The target is the molybdopterin synthase sulfur carrier subunit from Chloroflexota.

Target sequence: MNITVQVRLYALLRDYHPGPDNSNPFSVTVPVGTTVIGLAEVLELPNGLLRNAFINNAACELDTCLNDSDSISLFPPVSGGNK

Starting minibinder sequence: GEEEEEDETWKAMVKVMKQAKNPKQAQVVMEAYADLMEMYGGEVDEGPIKKIAKRAKDNGLLKLIAKLFKAIDDEKHKVFKKLQ

This is the structural model for those sequences.
């Protein structure tokens, strides 16, 4: 079974937006049971560039499971990487 | 250190986000946070801060975004307040 979520990427993570306007949300379809970390893998975000997330405007741990129609906002570390 | 400062910055962001009353307000807060983080540690530049202030004013969020600035970067907070 699959779910569809809306994703917004912030700061340097916008470089990984599928385009064309990297400030806009985009839809991603993933299997039921996918976590925020799993979503980052689908989006091919480099290890260490995902630090913090909101699901539906509430802060969450990166191992939180997604639900259908969730709005996901992803943020990198302030220092721009794997530190 | 730097990791503790980043954690405190994120905690401040989360606190401000809890005060957003609808998805549009939440989006304005998240955009302001991202802009602040892109300026973090750099020279104070009025241009980007003026744009954040205008968006905050247009959405009735000047007080909330001022809280975000104060919590994260006091020098940019002073500029933000001056531009109102």
């Amino acid at each position: 079974m699959n779910i569809t979520v809306q994703v917004r990427l912030y700061a340097l993570l916008r470089d990984y937006h599928p385009g064309p306007d990297n400030s806009n949300p985009f839809s991603v379809t993933v299997p039921v049971g996918t976590t925020v970390i799993g979503l980052a893998e689908v989006l091919e975000l480099p290890n260490g560039l995902l630090r913090n997330a909101f699901i539906n405007n509430a802060a969450c741990e990166l191992d939180t499971c997604l639900n259908d129609s969730d709005s996901i906002s992803l943020f990198p570390p302030v220092s721009g990487g794997n530190k | 250190g730097e990791e503790e400062e980043e954690d405190e910055t994120w905690k401040a962001m989360v606190k401000v986000m809890k005060q957003a009353k609808n998805p549009k307000q939440a989006q304005v807060v998240m955009e302001a946070y991202a802009d602040l983080m892109e300026m973090y540690g750099g020279e104070v530049d009025e241009g980007p801060i003026k744009k954040i202030a205008k968006r905050a004013k247009d959405n009735g969020l000047l007080k909330l975004i001022a809280k975000l600035f104060k919590a994260i970067d006091d020098e940019k907070h002073k500029v933000f307040k001056k531009l109102q």

All structures and effects described here come from comparing computed models of the complex, and none has been measured.

## Variant 1: Glu2→Tyr/Ala26→Asp

Upon Glu2→Tyr/Ala26→Asp, the complex is predicted to form less readily. Position 2, at the start of the binder's first helix, only trades a glancing contact with target Ser79 for one with Lys83. In the second helix, Ala26 rests against target Asn57, which the aspartate hardly reaches. A charged group may suit this spot less well than a methyl group, although either mutation could be responsible. The starting design remains the baseline.

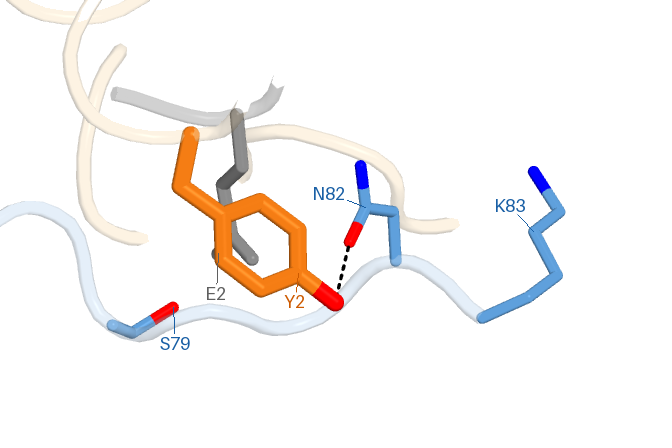
Glu2→Tyr near target Ser79, Asn82 and Lys83, with the old side chain in gray, the new one in orange and target residues in blue. In every panel, a dashed line is a polar contact in that particular model; the discussion ignores those that don't recur across predictions.

## Variant 2: Glu6→Leu/Ala34→Trp

Following Glu6→Leu/Ala34→Trp, predicted binding is severely impaired. In the baseline, Glu6 of the first helix lies against target Arg51, Pro77 and Val78, forming a salt bridge with the arginine and a hydrogen bond to the Val78 backbone. Ala34, in the second helix, sits against target Tyr10. The variant cannot be placed reliably on the target, so its contacts are unknown. Leucine cannot supply the polar bonds of glutamate, and tryptophan may be too large for the alanine's place.

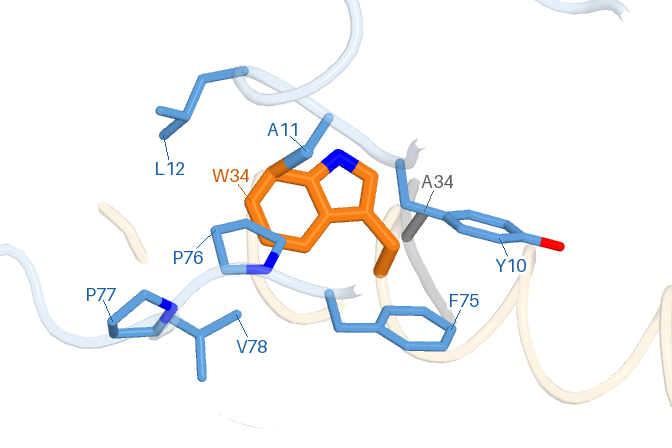
Ala34→Trp with target Tyr10, Ala11, Leu12 and the stretch from Phe75 to Val78.

## Variant 3: Tyr33→Arg/Tyr40→Arg

Tyr33→Arg/Tyr40→Arg is predicted to be affinity-reducing. Tyr33 in the second helix covers target Phe75, and Tyr40 in the following loop covers target Val78. Arg33 only grazes these residues, Arg40 finds no lasting partner, and binder Glu38 loses contact with target Ala11. Flexible, charged side chains appear to be poor substitutes for aromatic rings on this nonpolar surface.

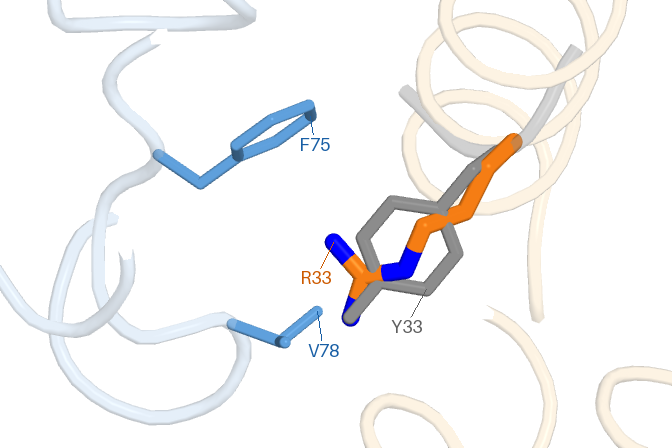
Tyr33→Arg beside target Phe75 and Val78.

## Variant 4: Met30→Phe

Under Met30→Phe, predicted affinity drops sharply. Met30 extends from the second helix toward target Tyr10, Phe54, Ser73 and Phe75. Phenylalanine keeps these neighbors and adds Asn57, but the binder shifts on the target. Binder Tyr33 gains contacts with target Asn52 and Phe54, while Trp10 leaves target Phe54 and Phe75, and Glu6 loses its hydrogen bond to the Val78 backbone. The rigid ring seems to fit only at the expense of the first helix's contacts.

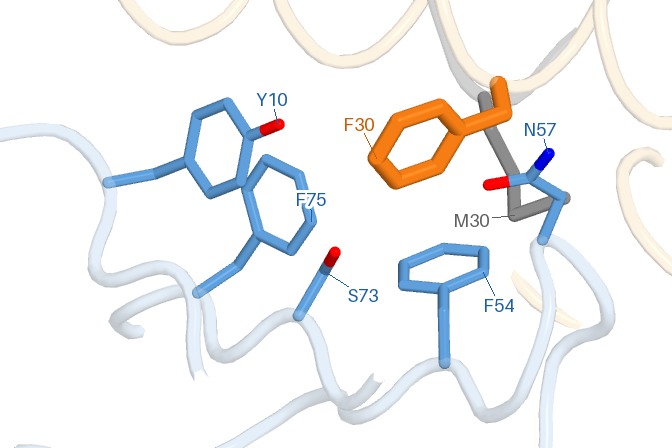
Met30→Phe among target Tyr10, Phe54, Asn57, Ser73 and Phe75, with the old binder superimposed on the new pose.

## Variant 5: Val14→Ala

Val14→Ala weakens predicted binding. Val14, in the first helix, meets target Ala59, whereas the shorter alanine only skims Ala59 and Phe54. Binder Trp10 picks up a contact with Ala59, but this apparently does not make up for the missing methyl groups.

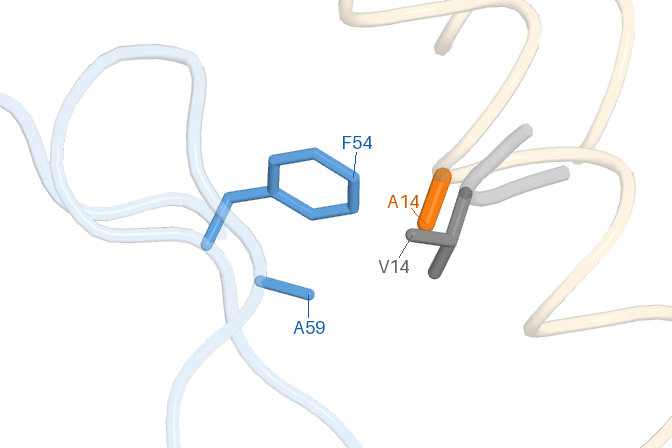
Val14→Ala facing target Phe54 and Ala59.

## Variant 6: Met37→Ile

Against the baseline, the Met37→Ile variant wins on predicted affinity. Late in the second helix, Met37 contacts only target Val78, while isoleucine also reaches Ala11 and Pro76. Binder Thr9 gains a contact with Val78 as well. The compact, branched side chain probably fills this nonpolar site better, enough to outweigh the loss of the Glu6 salt bridge and of the contacts from binder Met13 and Gln27 to target Phe75 and Arg8, respectively. This variant becomes the baseline.

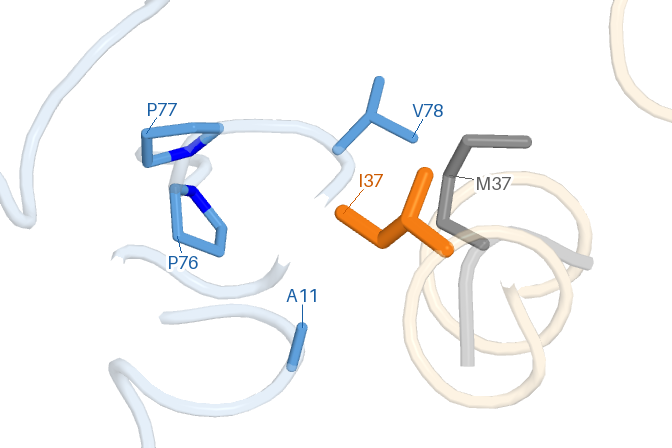
Met37→Ile beside target Ala11, Pro76, Pro77 and Val78.

## Variant 7: Glu6→Ile

Upon Glu6→Ile, the modelled complex forms less readily. Isoleucine stays against target Val78 but gives up the hydrogen bond to its backbone and the contacts with Arg51 and Pro77. The salt bridge between binder Glu3 and target Arg51 also disappears. This single mutation suggests that Glu6 is valuable for its reach and hydrogen bonding even without a salt bridge of its own.

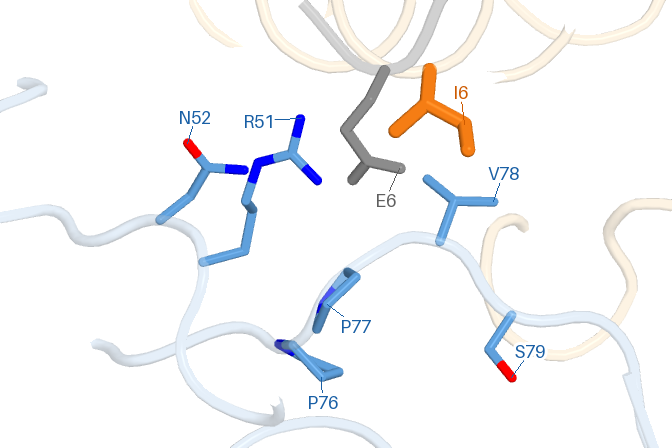
Glu6→Ile near target Arg51, Asn52 and the stretch from Pro76 to Ser79.

## Variant 8: Met17→Leu

Following Met17→Leu, computed binding is greatly impaired. Met17, in the first helix, spans target Phe54 and Asn57, but leucine reaches only Phe54. Binder Ala26 also parts from Asn57 and Met30 from target Ser73, although Met13 regains target Phe75. Both methionine and leucine are hydrophobic, so shape is the likely cause: the longer, unbranched chain may let both helices settle against the target.

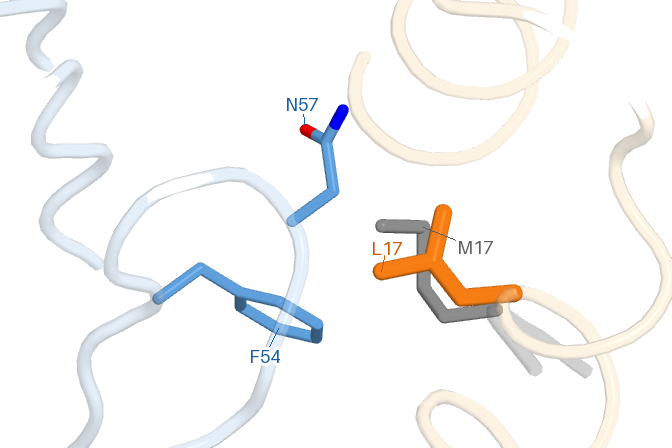
Met17→Leu beside target Phe54 and Asn57.

## Variant 9: Gly1→Ser/Met30→Lys

Gly1→Ser/Met30→Lys is predicted to be affinity-enhancing. Neither residue at the binder's N terminus holds a contact with the target. Lys30 keeps methionine's packing against target Tyr10, Phe54 and Phe75 and adds hydrogen bonds to Asn57 and Ser73. Binder Gln27 gains a hydrogen bond to target Tyr10, and Tyr40 now meets target Ser79.

Lysine plausibly suits an aromatic site with a polar rim, since it is flexible like methionine, unlike phenylalanine, and ends in a hydrogen-bond donor. Its effect is not separated from that of Ser1, however, and both mutations enter the baseline.

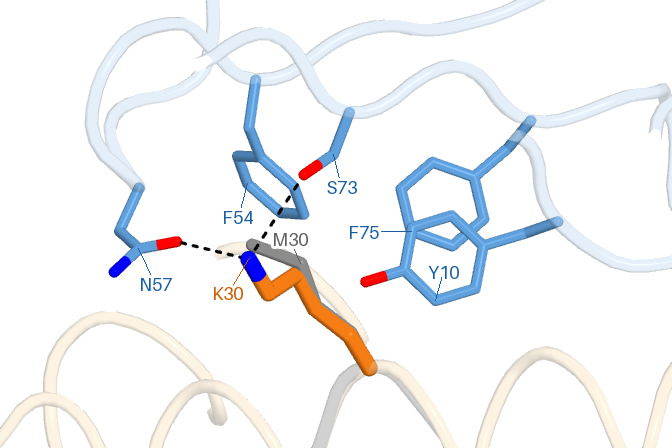
Met30→Lys among target Tyr10, Phe54, Asn57, Ser73 and Phe75.

## Variant 10: Glu6→Met/Met13→Arg

Under Glu6→Met/Met13→Arg, expected affinity falls steeply. Met6 abandons the glutamate's partners and merely brushes target Asn82. In the first helix, Met13 lies against target Phe54, but Arg13 has no stable contact. The binder moves, breaking the salt bridge from Asp7 to target Arg51 and taking Trp10 off target Asn52 and Phe54. New contacts, including those of binder Met17 and Lys18 with target Ala59, do not compensate. Losing a polar anchor while placing charge beside an aromatic ring may together dislodge the helix.

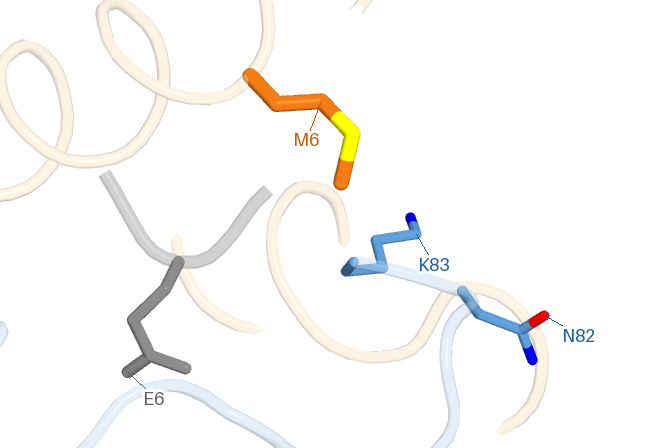
Glu6→Met near target Asn82 and Lys83, with the old binder superimposed on the new pose.

## Variant 11: Met13→Phe/Gln27→Ile

Met13→Phe/Gln27→Ile weakens binding in the model. Phe13 retains target Phe54 and adds Phe75, and binder Trp10, Val14 and Lys30 also gain contacts. In the second helix, Ile27 still touches target Arg8 but cannot make the glutamine's hydrogen bond to Tyr10. That bond may matter more than the extra packing, or the new ring may fit imperfectly.

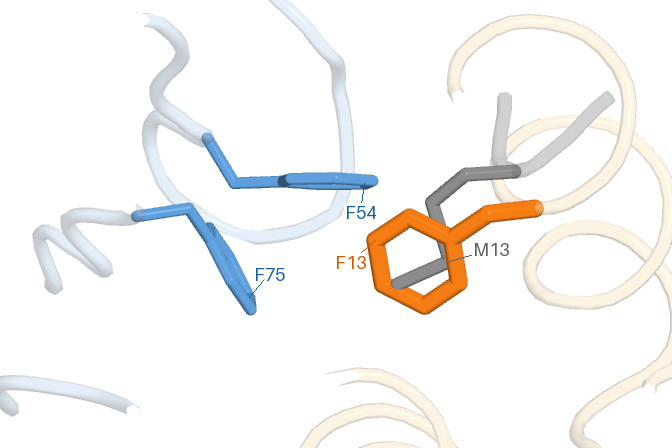
Met13→Phe facing target Phe54 and Phe75.

## Variant 12: Ile37→Met/Gly41→Asn

Against the baseline, the Ile37→Met/Gly41→Asn variant loses on predicted affinity. The restored methionine keeps target Val78 but lets go of Ala11 and Pro76, and binder Tyr40 loses target Ser79. Loop position 41 has no persistent target contact as either residue. Asn41 may contribute, but the result agrees with the earlier preference for isoleucine at position 37.

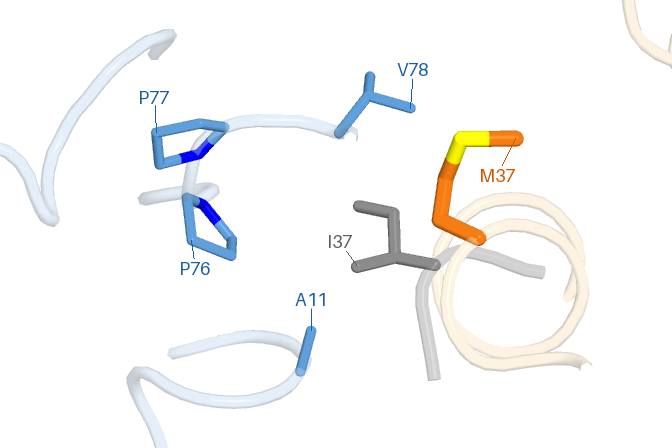
Ile37→Met beside target Ala11, Pro76, Pro77 and Val78.

## Variant 13: Ala12→Val/Lys67→Glu

Upon Ala12→Val/Lys67→Glu, the complex is expected to form more readily. Position 12 is in the binder's first helix and position 67 in its fourth, and neither engages the target consistently before or after mutation. The contacts do not explain the gain, which could involve the binder's own packing or charge. Both mutations are carried into the baseline.

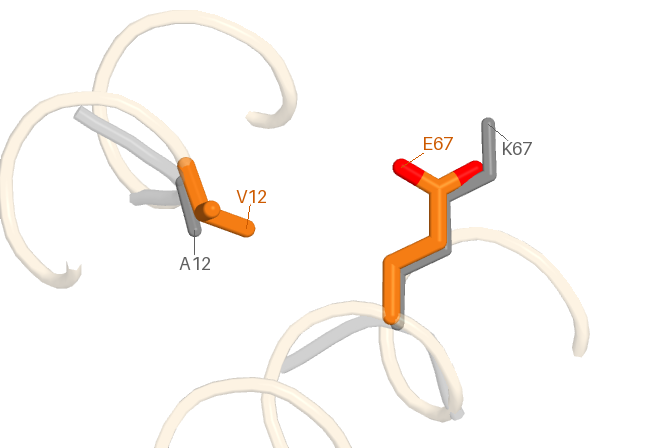
Ala12→Val/Lys67→Glu, with no target residue close enough to be drawn.

## Variant 14: Glu6→Arg/Glu31→Met

Following Glu6→Arg/Glu31→Met, predicted binding is much poorer. Arg6 lies against target Arg51 and forms a hydrogen bond to Asn52, but loses Pro77 and Val78, including the backbone bond. Position 31, in the second helix, stays marginal, with Glu31 skimming target Arg8 and Tyr10 and Met31 only Tyr10. Binder Glu38 gains a salt bridge to target Arg14, while Tyr33 loses target Val78. The charge reversal beside Arg51 is the more likely cause, though it is not tested alone.

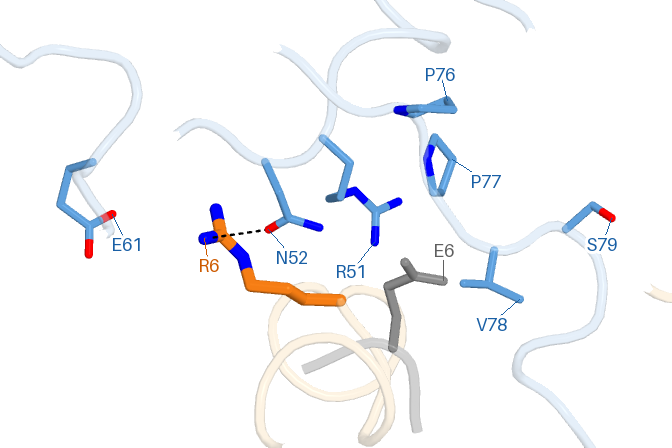
Glu6→Arg near target Arg51, Asn52, Glu61 and the stretch from Pro76 to Ser79.

## Variant 15: Tyr40→Leu

Tyr40→Leu is computed to be affinity-reducing. The loop tyrosine lies across target Val78 and Ser79, whereas leucine makes only faint contact with Val78. Binder Tyr33 also loses Val78, although Ala34 gains target Ala11. Together with the earlier arginine variant, this suggests that the target loop prefers a broad ring and that hydrophobicity alone is insufficient.

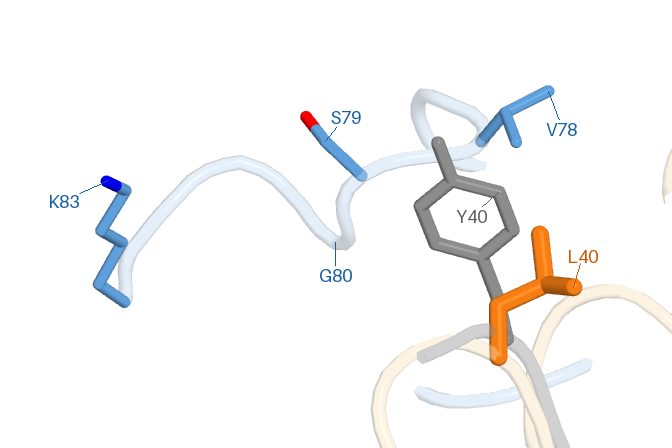
Tyr40→Leu near target Val78, Ser79, Gly80 and Lys83.

## Variant 16: Glu6→Arg/Gln27→Phe

Under Glu6→Arg/Gln27→Phe, predicted affinity goes down markedly. Here Arg6 keeps only a slight contact with target Arg51. Phe27 rests against target Arg8 in place of the glutamine's hydrogen bond to Tyr10, and binder Tyr33 again leaves target Val78. Both Arg6 variants fare badly, as do both variants lacking Gln27, so each mutation may carry a cost.

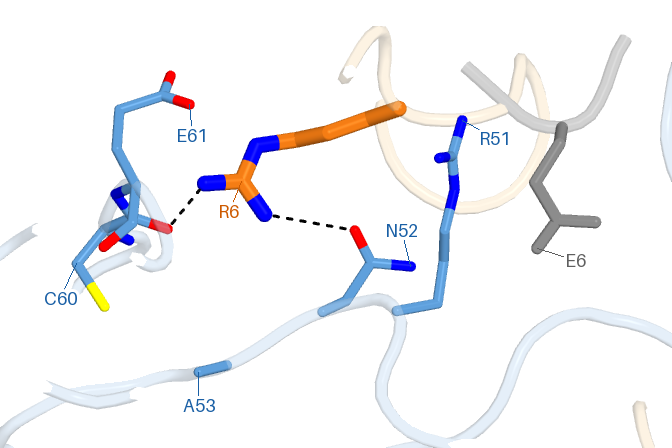
Glu6→Arg near target Arg51, Asn52, Ala53, Cys60 and Glu61, with the old binder superimposed on the new pose.

## Variant 17: Asp7→Lys/Glu43→Pro

Asp7→Lys/Glu43→Pro leaves predicted binding essentially unchanged. In the first helix, the Asp7 salt bridge to target Arg51 gives way to a glancing lysine contact. Loop position 43 has no regular target partner in either form. Binder Glu2 gains a hydrogen bond to target Ser79, which may offset the loss, or the salt bridge may contribute little. The baseline is retained.

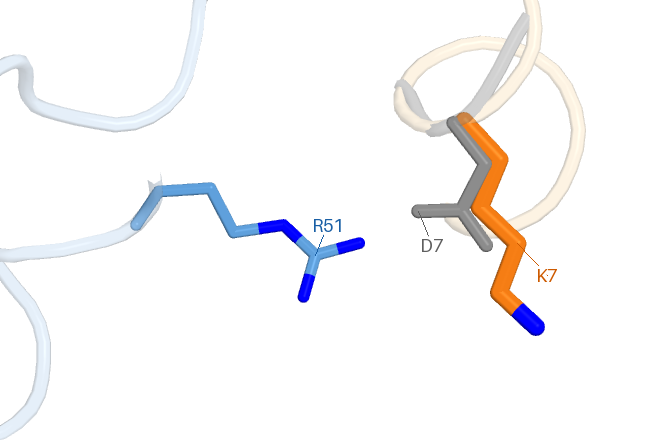
Asp7→Lys beside target Arg51.

## The final design

The best design is variant 13, which carries Gly1→Ser/Ala12→Val/Met30→Lys/Met37→Ile/Lys67→Glu. Its predicted binding is far better than that of the starting design, and its interface is modelled with confidence.

Final sequence: SEEEEEDETWKVMVKVMKQAKNPKQAQVVKEAYADLIEMYGGEVDEGPIKKIAKRAKDNGLLKLIAELFKAIDDEKHKVFKKLQ

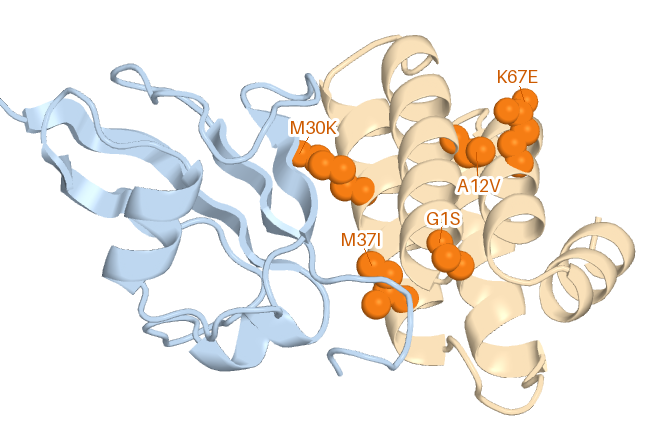
The final complex, with the target in pale blue, the binder in pale orange and the side chains that differ from the start as orange spheres.

## What the target wants

The predictions favor a binder that covers the target's Tyr10, Phe54 and Phe75 while satisfying nearby polar groups. On the binder's first helix, Trp10 and Met13 lie against this aromatic surface, position 14 prefers valine to alanine at target Ala59, and position 17 prefers methionine's length for reaching target Asn57. Glu6, which bonds to the target's Val78 backbone beside Arg51, outperforms every variant that replaces it, whereas Asp7 appears more tolerant.

On the second helix, the favored residues are a flexible lysine at 30, bonding to target Asn57 and Ser73, and a glutamine at 27, bonding to target Tyr10. Branched Ile37 fits the patch of target Ala11, Pro76 and Val78, while binder Tyr33 and the loop's Tyr40 cover Val78 with their rings.

The predictions argue against phenylalanine at binder position 30 and leucine at 17 or 40. Less firmly, because these come from paired mutations, they argue against tryptophan at 34 and arginine at 6, 13, 33 or 40. Added contacts do not reliably help, particularly when they displace the binder or cost an existing hydrogen bond.